# Nanobody replacements against methylmalonyl-CoA mutase

Target, methylmalonyl-CoA mutase: MSEDSTRNVRCLVAKVGLDGHDRGAHVITRAFRDAGFEVIYSGLHKAPDEIVQAAVQEDVDVLGISILSGAHNTLVPKIIEGLAEYDAAEDTLVIVGGIIPDEDRADLEAAGVDAIFGPGTPMADTISFIESNAPHRD

Starting nanobody, numbered sequentially along the chain: QVQLVESGGGLVQPGGSLRLSCAASGFTFSKYIMNWYRQVPGQGLEWVTSIRPGGRTNYADSVKGRFTVSRDNPKSTVSLQMNSLKPEDTGVYYCMAYYYRDPDEKHWGQGTQVTVSS

Structure prediction before any mutation:
């Protein structure tokens, strides 16, 4: 809402893989916009390289990956690899939302995911994490 | 040949501090995400912290605020400053190097023992 010379977090909300359900992503997008973030929604059925291209082209501060399909062990690392190829991985906060088994959380975190939020996480907690950890814009 | 060597483990009282170091050779250290894991008695291998090539860090909830990871790319070392140690932190600590272009090629150290006696 304010001019871009102040804190202005740009988020890409991405739905990855074969997941045809976008209800949660639209709820997240609205909540983030209400919190004052600039939000881009990727749409459904996007491949990792498409998500990476969007994040780089839009110069986002935050990439929110929404996964319900269980393909997180394959798709999330590919996205992080792509960000790193464009030298964007250090400037992009990567969060994953969805049902992620406890045994898989460590592997995602070791691969560079900054936070993982389960379906029961209050939206305010996710927003607070972004506010505290997103890169600053000047 | 790829090599990761941890050091700095030992015996410490609860509330004490230790600094672990991991020396790397045989690969381009500055391109790798460096990780610390620990094997706690009676539990599986637990991820502790990550540090990306550019210095961005992430921590397990159980150590957040007490542990600080850092890296020195010119010296090919990663360090773990562990403060306010608890008996639950007892275990063998391993460094692991991860490169996103070859996610199947994880390089592991041999581990260093940390014992926090109550």
């Amino acid at each position: 809402m304010s001019e871009d010379s102040t804190r202005n977090v740009r988020c890409l909300v991405a739905k990855v893989g074969l997941d045809g359900h976008d209800r949660g992503a639209h709820v997240i997008t609205r909540a983030f916009r209400d919190a004052g973030f600039e939000v881009i929604y990727s749409g459904l059925h996007k491949a990792p390289d498409e998500i990476v291209q969007a994040a780089v082209q839009e110069d986002v501060d935050v990439l929110g990956i929404s996964i319900l399909s269980g393909a997180h062990n394959t798709l999330v690392p590919k996205i992080i690899e792509g960000l790193a190829e464009y030298d964007a991985a250090e400037d992009t906060l990567v969060i994953v939302g969805g049902i992620i088994p406890d045994e898989d959380r460590a592997d995602l975190e070791a691969a560079g995911v900054d936070a993982i939020f389960g379906p029961g996480t209050p939206m305010a907690d996710t927003i607070s994490f972004i506010e505290s950890n997103a890169p600053h814009r000047d | 040949q790829v090599q990761l060597v941890e050091s700095g483990g030992g015996l410490v009282q609860p509330g004490g501090s230790l600094r672990l170091s991991c020396a790397a050779s045989g690969f381009t250290f500055s391109k790798y995400i460096m990780n610390w894991y620990r094997q706690v008695p009676g539990q599986g291998l637990e991820w502790v912290t990550s540090i990306r090539p550019g210095g961005r860090t992430n921590y397990a909830d159980s150590v957040k605020g007490r542990f600080t990871v850092s890296r020195d790319n010119p010296k090919s070392t990663v360090s773990l400053q562990m403060n306010s140690l608890k008996p639950e932190d007892t275990g063998v600590y391993y460094c692991m190097a991860y490169y996103y272009r070859d996610p199947d090629e994880k390089h592991w150290g041999q581990g260093t023992q940390v014992t926090v006696s109550s």

All structures and outcomes here come from computational prediction, and none from experiment.

## Trial 1: N35I+R52L

What N35I+R52L does to predicted binding is weaken it. The binder trades polar Asn35 in CDR1 and charged Arg52 in CDR2 for hydrophobic residues. Neither design has a reliable placement on the target, so contacts cannot explain the result. The starting nanobody remains the reference, the best design so far.

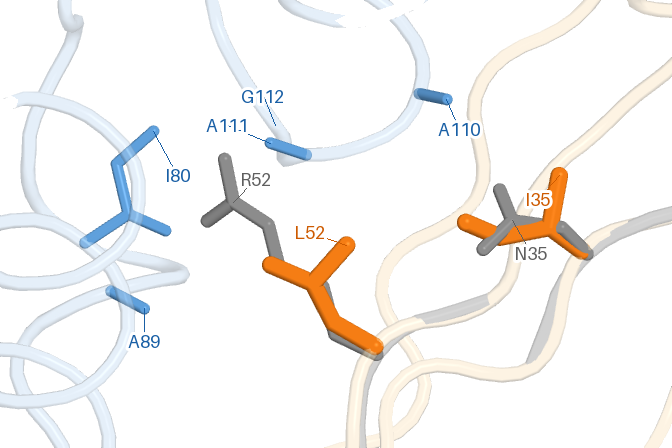
Binder replacements N35I+R52L with target Ala110, Ala111 and Gly112, showing old side chains in gray, new ones in orange and target residues in blue. These views use one predicted model apiece and draw its polar contacts as dashes; the text goes by what most predictions agree on, which may be fewer bonds.

## Trial 2: R101E+K106R

The R101E+K106R variant, built from the reference, is predicted to be the weaker binder. In CDR3, position 101 turns negative while 106 stays positive. The binding geometry remains uncertain, and the pair is dropped.

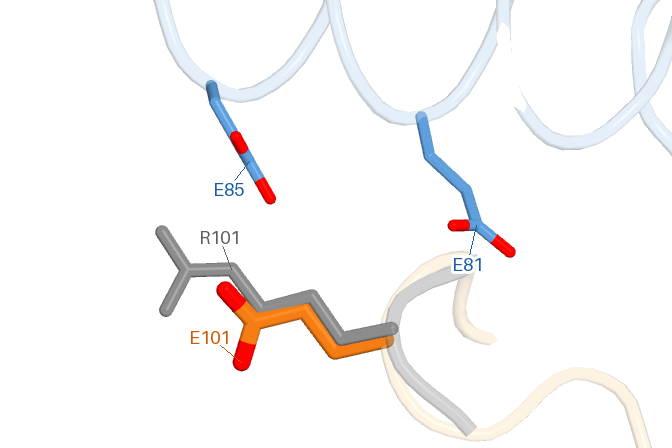
R101E with target Glu81 and Glu85.

## Trial 3: M96R+Y100V

M96R+Y100V probably impairs binding, as modelled. CDR3 gains a charge at its base and exchanges an aromatic ring for a small branched side chain. No dependable contacts show which matters, and the reference stands.

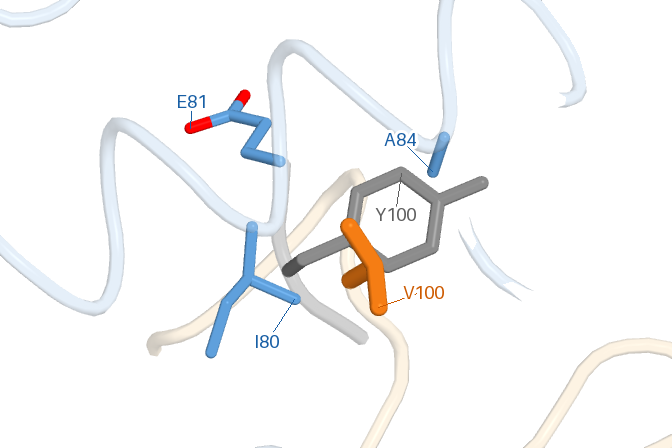
Y100V with target Ile80, Glu81 and Ala84.

## Trial 4: S50E+Y100L

Note on S50E+Y100L: predicted binding goes down. An acid enters CDR2, and binder Tyr100 again becomes aliphatic. The complex is too uncertain to interpret, and neither replacement is kept.

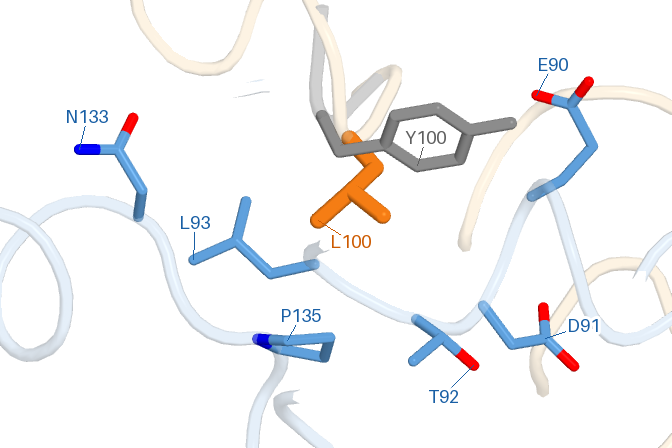
Y100L with target Glu90, Asp91, Thr92 and Leu93.

## Trial 5: R56K+Y98W

The computed effect of R56K+Y98W is to weaken binding. Binder position 56 stays basic and 98 stays aromatic, but both change shape. Without a settled pose the cause is unclear, and the starting nanobody is still the reference.

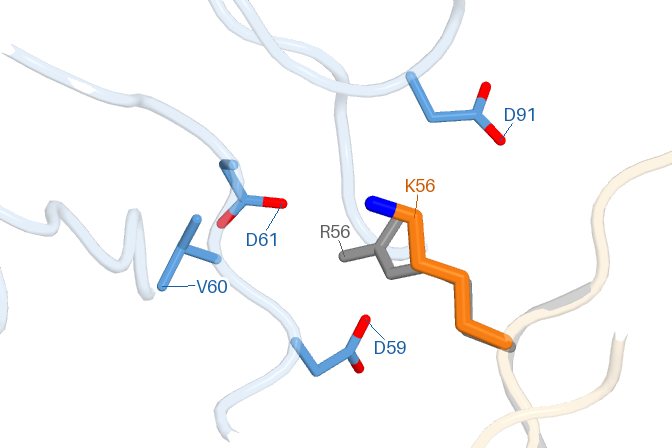
R56K with target Asp59, Asp61 and Asp91.

## Trial 6: R101L+D104Y

Built from the reference, the R101L+D104Y variant is predicted to be a far stronger binder. The nanobody now takes a well-defined position, with its Leu101 against target Ala84 and Glu85. Leucine plausibly suits the alanine methyl and the carbon stem of the glutamate.

Binder Tyr104 makes no consistent contact, though removing an aspartate may ease repulsion from this acidic target. Neither replacement can be credited alone, and both enter the new reference.

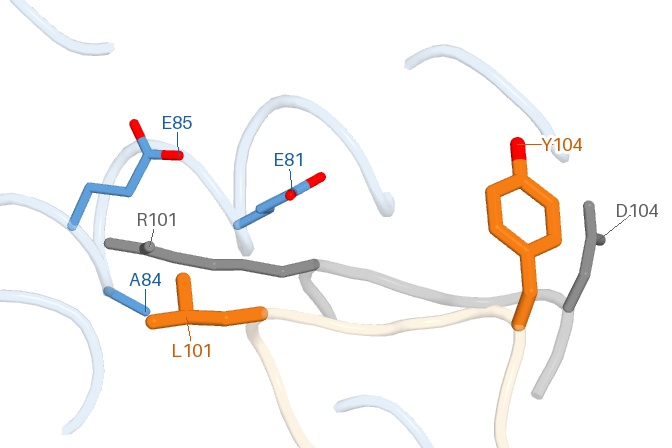
R101L+D104Y with target Glu81, Ala84 and Glu85.

## Trial 7: R52M+P103A

R52M+P103A is expected to impair binding severely. In the reference, binder Arg52 lies against target Glu90 and Gly112, hydrogen-bonds to the Gly112 backbone and forms a salt bridge with Asp114. Binder Pro103 only grazes target Glu81.

The variant loses its defined placement and is discarded. Methionine cannot supply arginine's polar bonds, a likely cause, although losing proline may also loosen CDR3.

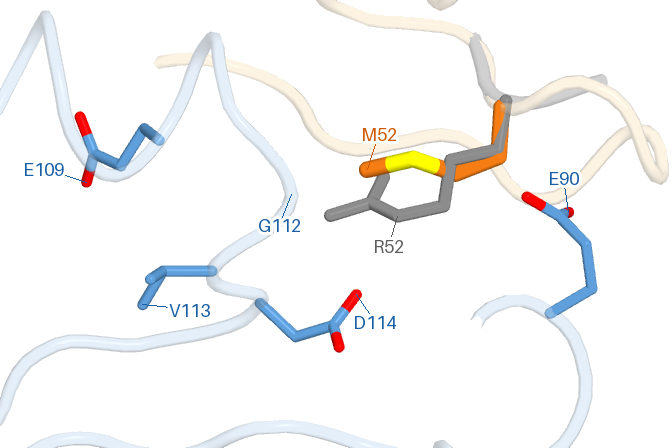
R52M with target Glu90, Gly112 and Asp114.

## Trial 8: G55F+Y98A

Note on G55F+Y98A: computed binding falls sharply. Binder Tyr98 rests on target Ala111 in the reference, while binder Gly55 just brushes target Glu90. The variant cannot be placed reliably, perhaps because alanine removes packing surface or phenylalanine strains the CDR2 turn. The reference holds.

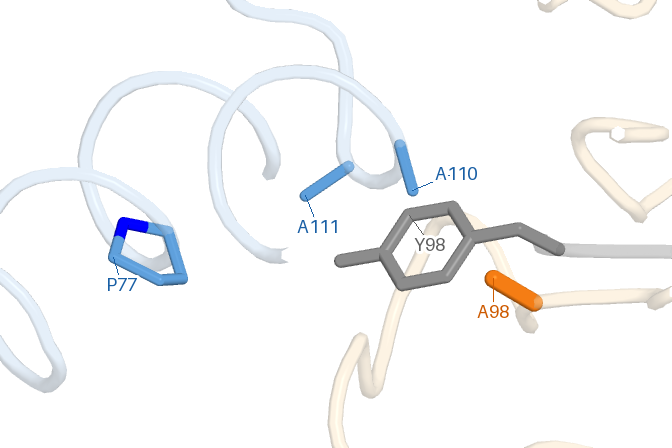
Y98A with target Pro77, Ala110 and Ala111.

## Trial 9: L101T

What L101T does to modelled binding is weaken it. Binder Leu101 leans on target Ala84 and Glu85, whereas with threonine the pose becomes uncertain. The shorter, beta-branched side chain may reach this helix less well. Leucine stays.

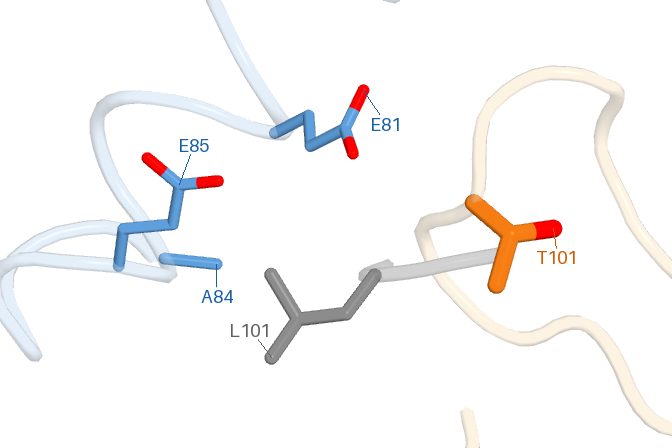
L101T with target Glu81, Ala84 and Glu85.

## Trial 10: R52K

The R52K variant is predicted to bind far more strongly than the reference, and takes its place. Binder Lys52 keeps the packing and backbone hydrogen bond with target Gly112 and the salt bridge with Asp114, but gives up arginine's contact with Glu90.

Its compact charged tip may fit better than a broad guanidinium group. The contacts alone do not explain so large a gain.

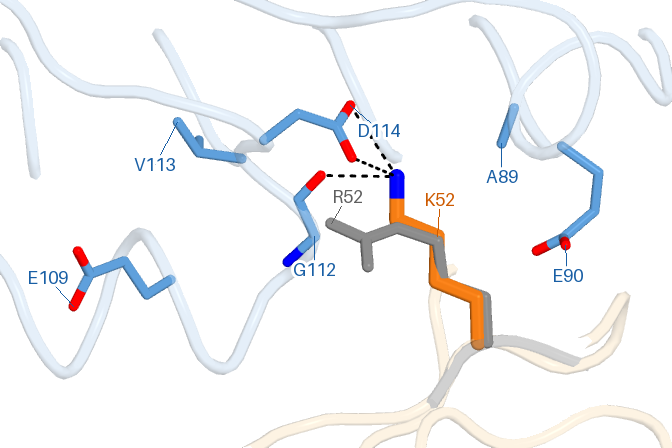
R52K with target Glu90, Gly112 and Asp114.

## Trial 11: Y100L+L101N

Y100L+L101N probably impairs binding greatly, by the prediction. In the reference, binder Tyr100 sits against target Ile80, Ala84 and Ala89 and hydrogen-bonds to Glu90. Leucine lacks its ring and hydroxyl, while asparagine at binder position 101 offers less nonpolar surface to target Ala84 and Glu85. Either loss could explain the unresolved pose, and the pair is dropped.

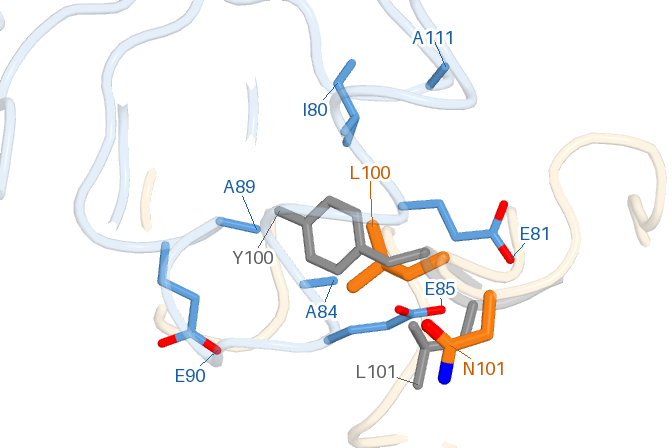
Y100L+L101N with target Ile80, Ala84, Glu85, Ala89 and Glu90.

## Trial 12: L101R+D102A

Note on L101R+D102A: predicted binding goes up. Binder position 101, arginine once more, shifts from target Ala84 and Glu85 to Glu81. Binder Asp102 has no stable partner in the reference, but Ala102 hydrogen-bonds through its backbone to that same glutamate.

Elsewhere, binder Tyr104 now packs against target Pro77 and Glu81 and hydrogen-bonds to the latter. Binder Tyr100 lets go of target Ile80, Ala89 and Glu90. Adding a positive charge and removing a negative one plausibly lets CDR3 gather around target Glu81. This variant becomes the reference.

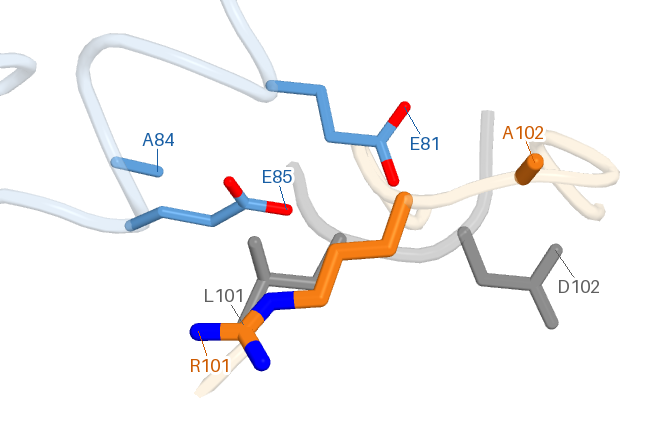
L101R+D102A with target Glu81, Ala84 and Glu85.

## Trial 13: P53N+A102K

The modelled effect of P53N+A102K is to weaken binding greatly. In the reference, binder Pro53 hardly meets target Glu90, and binder Ala102 bonds to target Glu81 through its backbone. The variant has no trustworthy pose and is set aside. Proline may shape CDR2, or lysine may be too bulky despite its complementary charge.

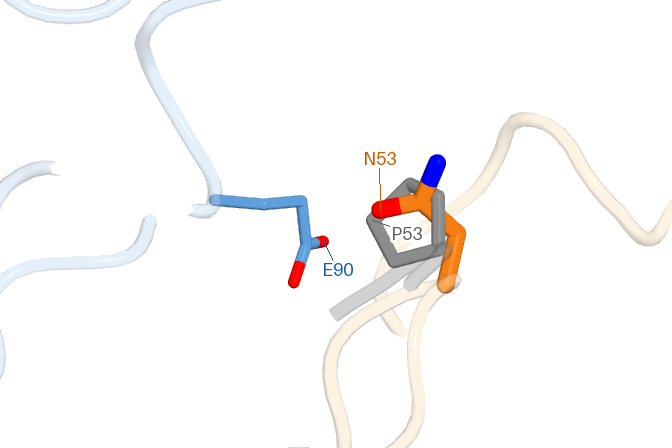
P53N with target Glu90.

## Trial 14: S50L+Y100W

Made from the reference, the S50L+Y100W variant is computed to be a much weaker binder. Binder Ser50 skims target Glu109, and binder Tyr100 rests on target Ala84. Enlarging both leaves the placement uncertain, possibly through crowding at either site. Neither is kept.

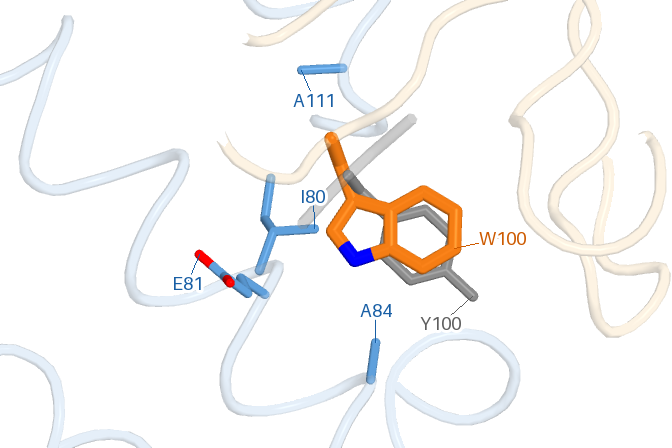
Y100W with target Ile80, Glu81, Ala84 and Ala111.

## Trial 15: P53I+Y98F

P53I+Y98F is expected to impair binding heavily. Phenylalanine retains the ring that binder Tyr98 sets against target Ala111, yet no clear pose survives. The missing hydroxyl may matter, or binder Pro53 may be needed to orient neighbouring Lys52. The reference is unchanged.

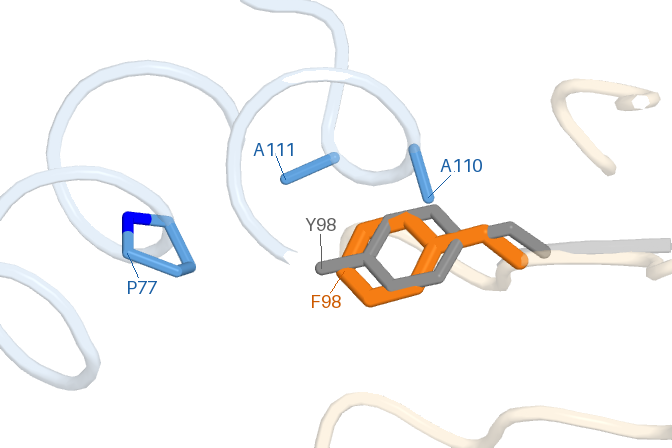
Y98F with target Pro77, Ala110 and Ala111.

## Trial 16: A102R+Y104K

Note on A102R+Y104K: modelled binding drops steeply. Neither new residue holds a steady contact, so the hydrogen bonds to target Glu81 disappear, along with the tyrosine's packing against target Pro77 and Glu81.

Binder Ser50 gains a hydrogen bond to the target Glu109 backbone, and binder Tyr100 regains target Ile80, without making up the loss. Positive charge seems a poor substitute for local fit, and the pair is dropped.

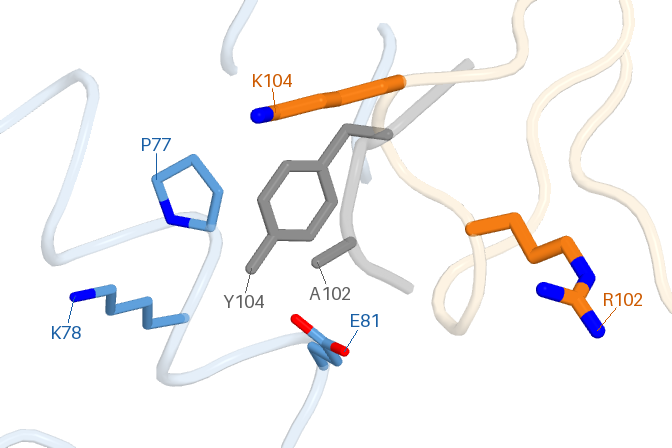
A102R+Y104K with target Pro77, Lys78 and Glu81.

## Trial 17: P53T+A102D

What P53T+A102D does to predicted binding is weaken it drastically, leaving the pose unresolved. Aspartate returns where the binder backbone bonds to target Glu81, so repulsion is plausible. Binder Pro53 is also lost again, and the two effects cannot be separated. The reference stays.

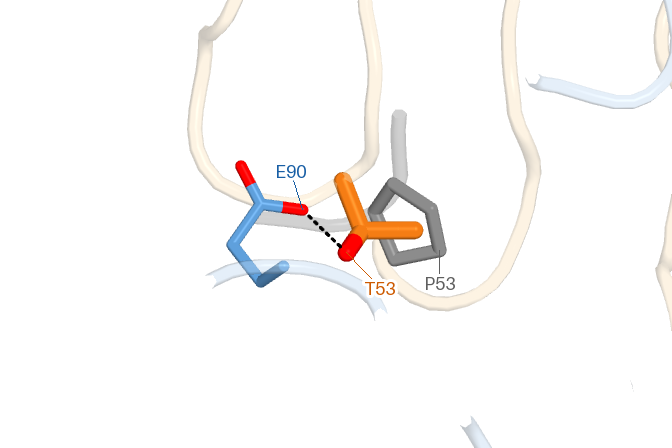
P53T with target Glu90.

## Trial 18: S50D

The S50D variant is predicted to be a far weaker binder than the reference and is not kept. Binder Ser50 only lightly touches target Glu109, but aspartate would bring like charges together there. That may be why the nanobody no longer docks convincingly.

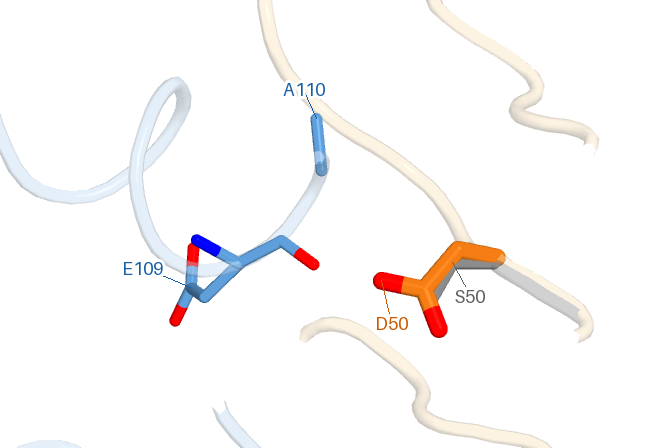
S50D with target Glu109 and Ala110.

## The final design

The best design comes from trial 12 and differs from the start by R52K+D102A+D104Y. Its modelled interface is confident, and its predicted binding is far stronger than the starting nanobody's.

Final sequence: QVQLVESGGGLVQPGGSLRLSCAASGFTFSKYIMNWYRQVPGQGLEWVTSIKPGGRTNYADSVKGRFTVSRDNPKSTVSLQMNSLKPEDTGVYYCMAYYYRAPYEKHWGQGTQVTVSS

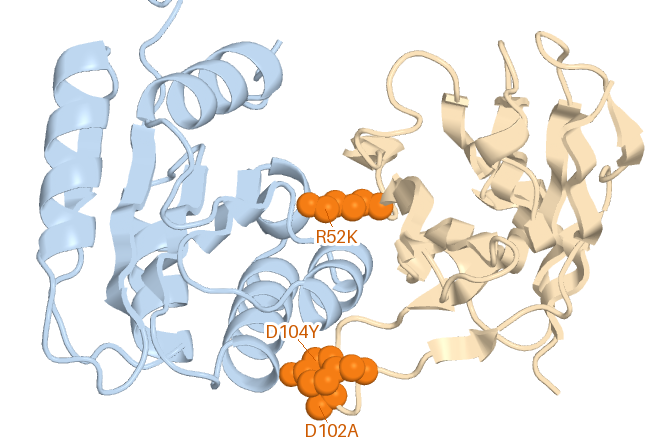
The final complex, with the target pale blue, the binder pale orange and side chains that differ from the start as orange spheres.

## What this target wants

The predictions favor precisely placed positive charges in CDR2. Lysine, preferred to arginine at binder position 52, engages target Gly112 and Asp114. Binder Arg56 also pairs with Asp114 and bonds to the target backbone at Ala89, Glu90 and Thr92, while binder Gly54 and Asn58 add hydrogen bonds.

Target alanines provide packing surface: Ala110 meets binder Asn35, Tyr37 and Trp47, Ala111 meets binder Ile33 and Tyr98, and Ala84 meets binder Tyr100. The favored CDR3 surrounds target Glu81 with a long, basic Arg101, a small, neutral Ala102 and an aromatic, hydrogen-bonding Tyr104, while its Lys106 pairs with target Asp107.

The predictions disfavor an acid at binder position 50 and threonine at 101. Less certainly, since these replacements come in pairs, they discourage changing binder Pro53, Tyr98 or Tyr100, or putting charged side chains at 102 or 104.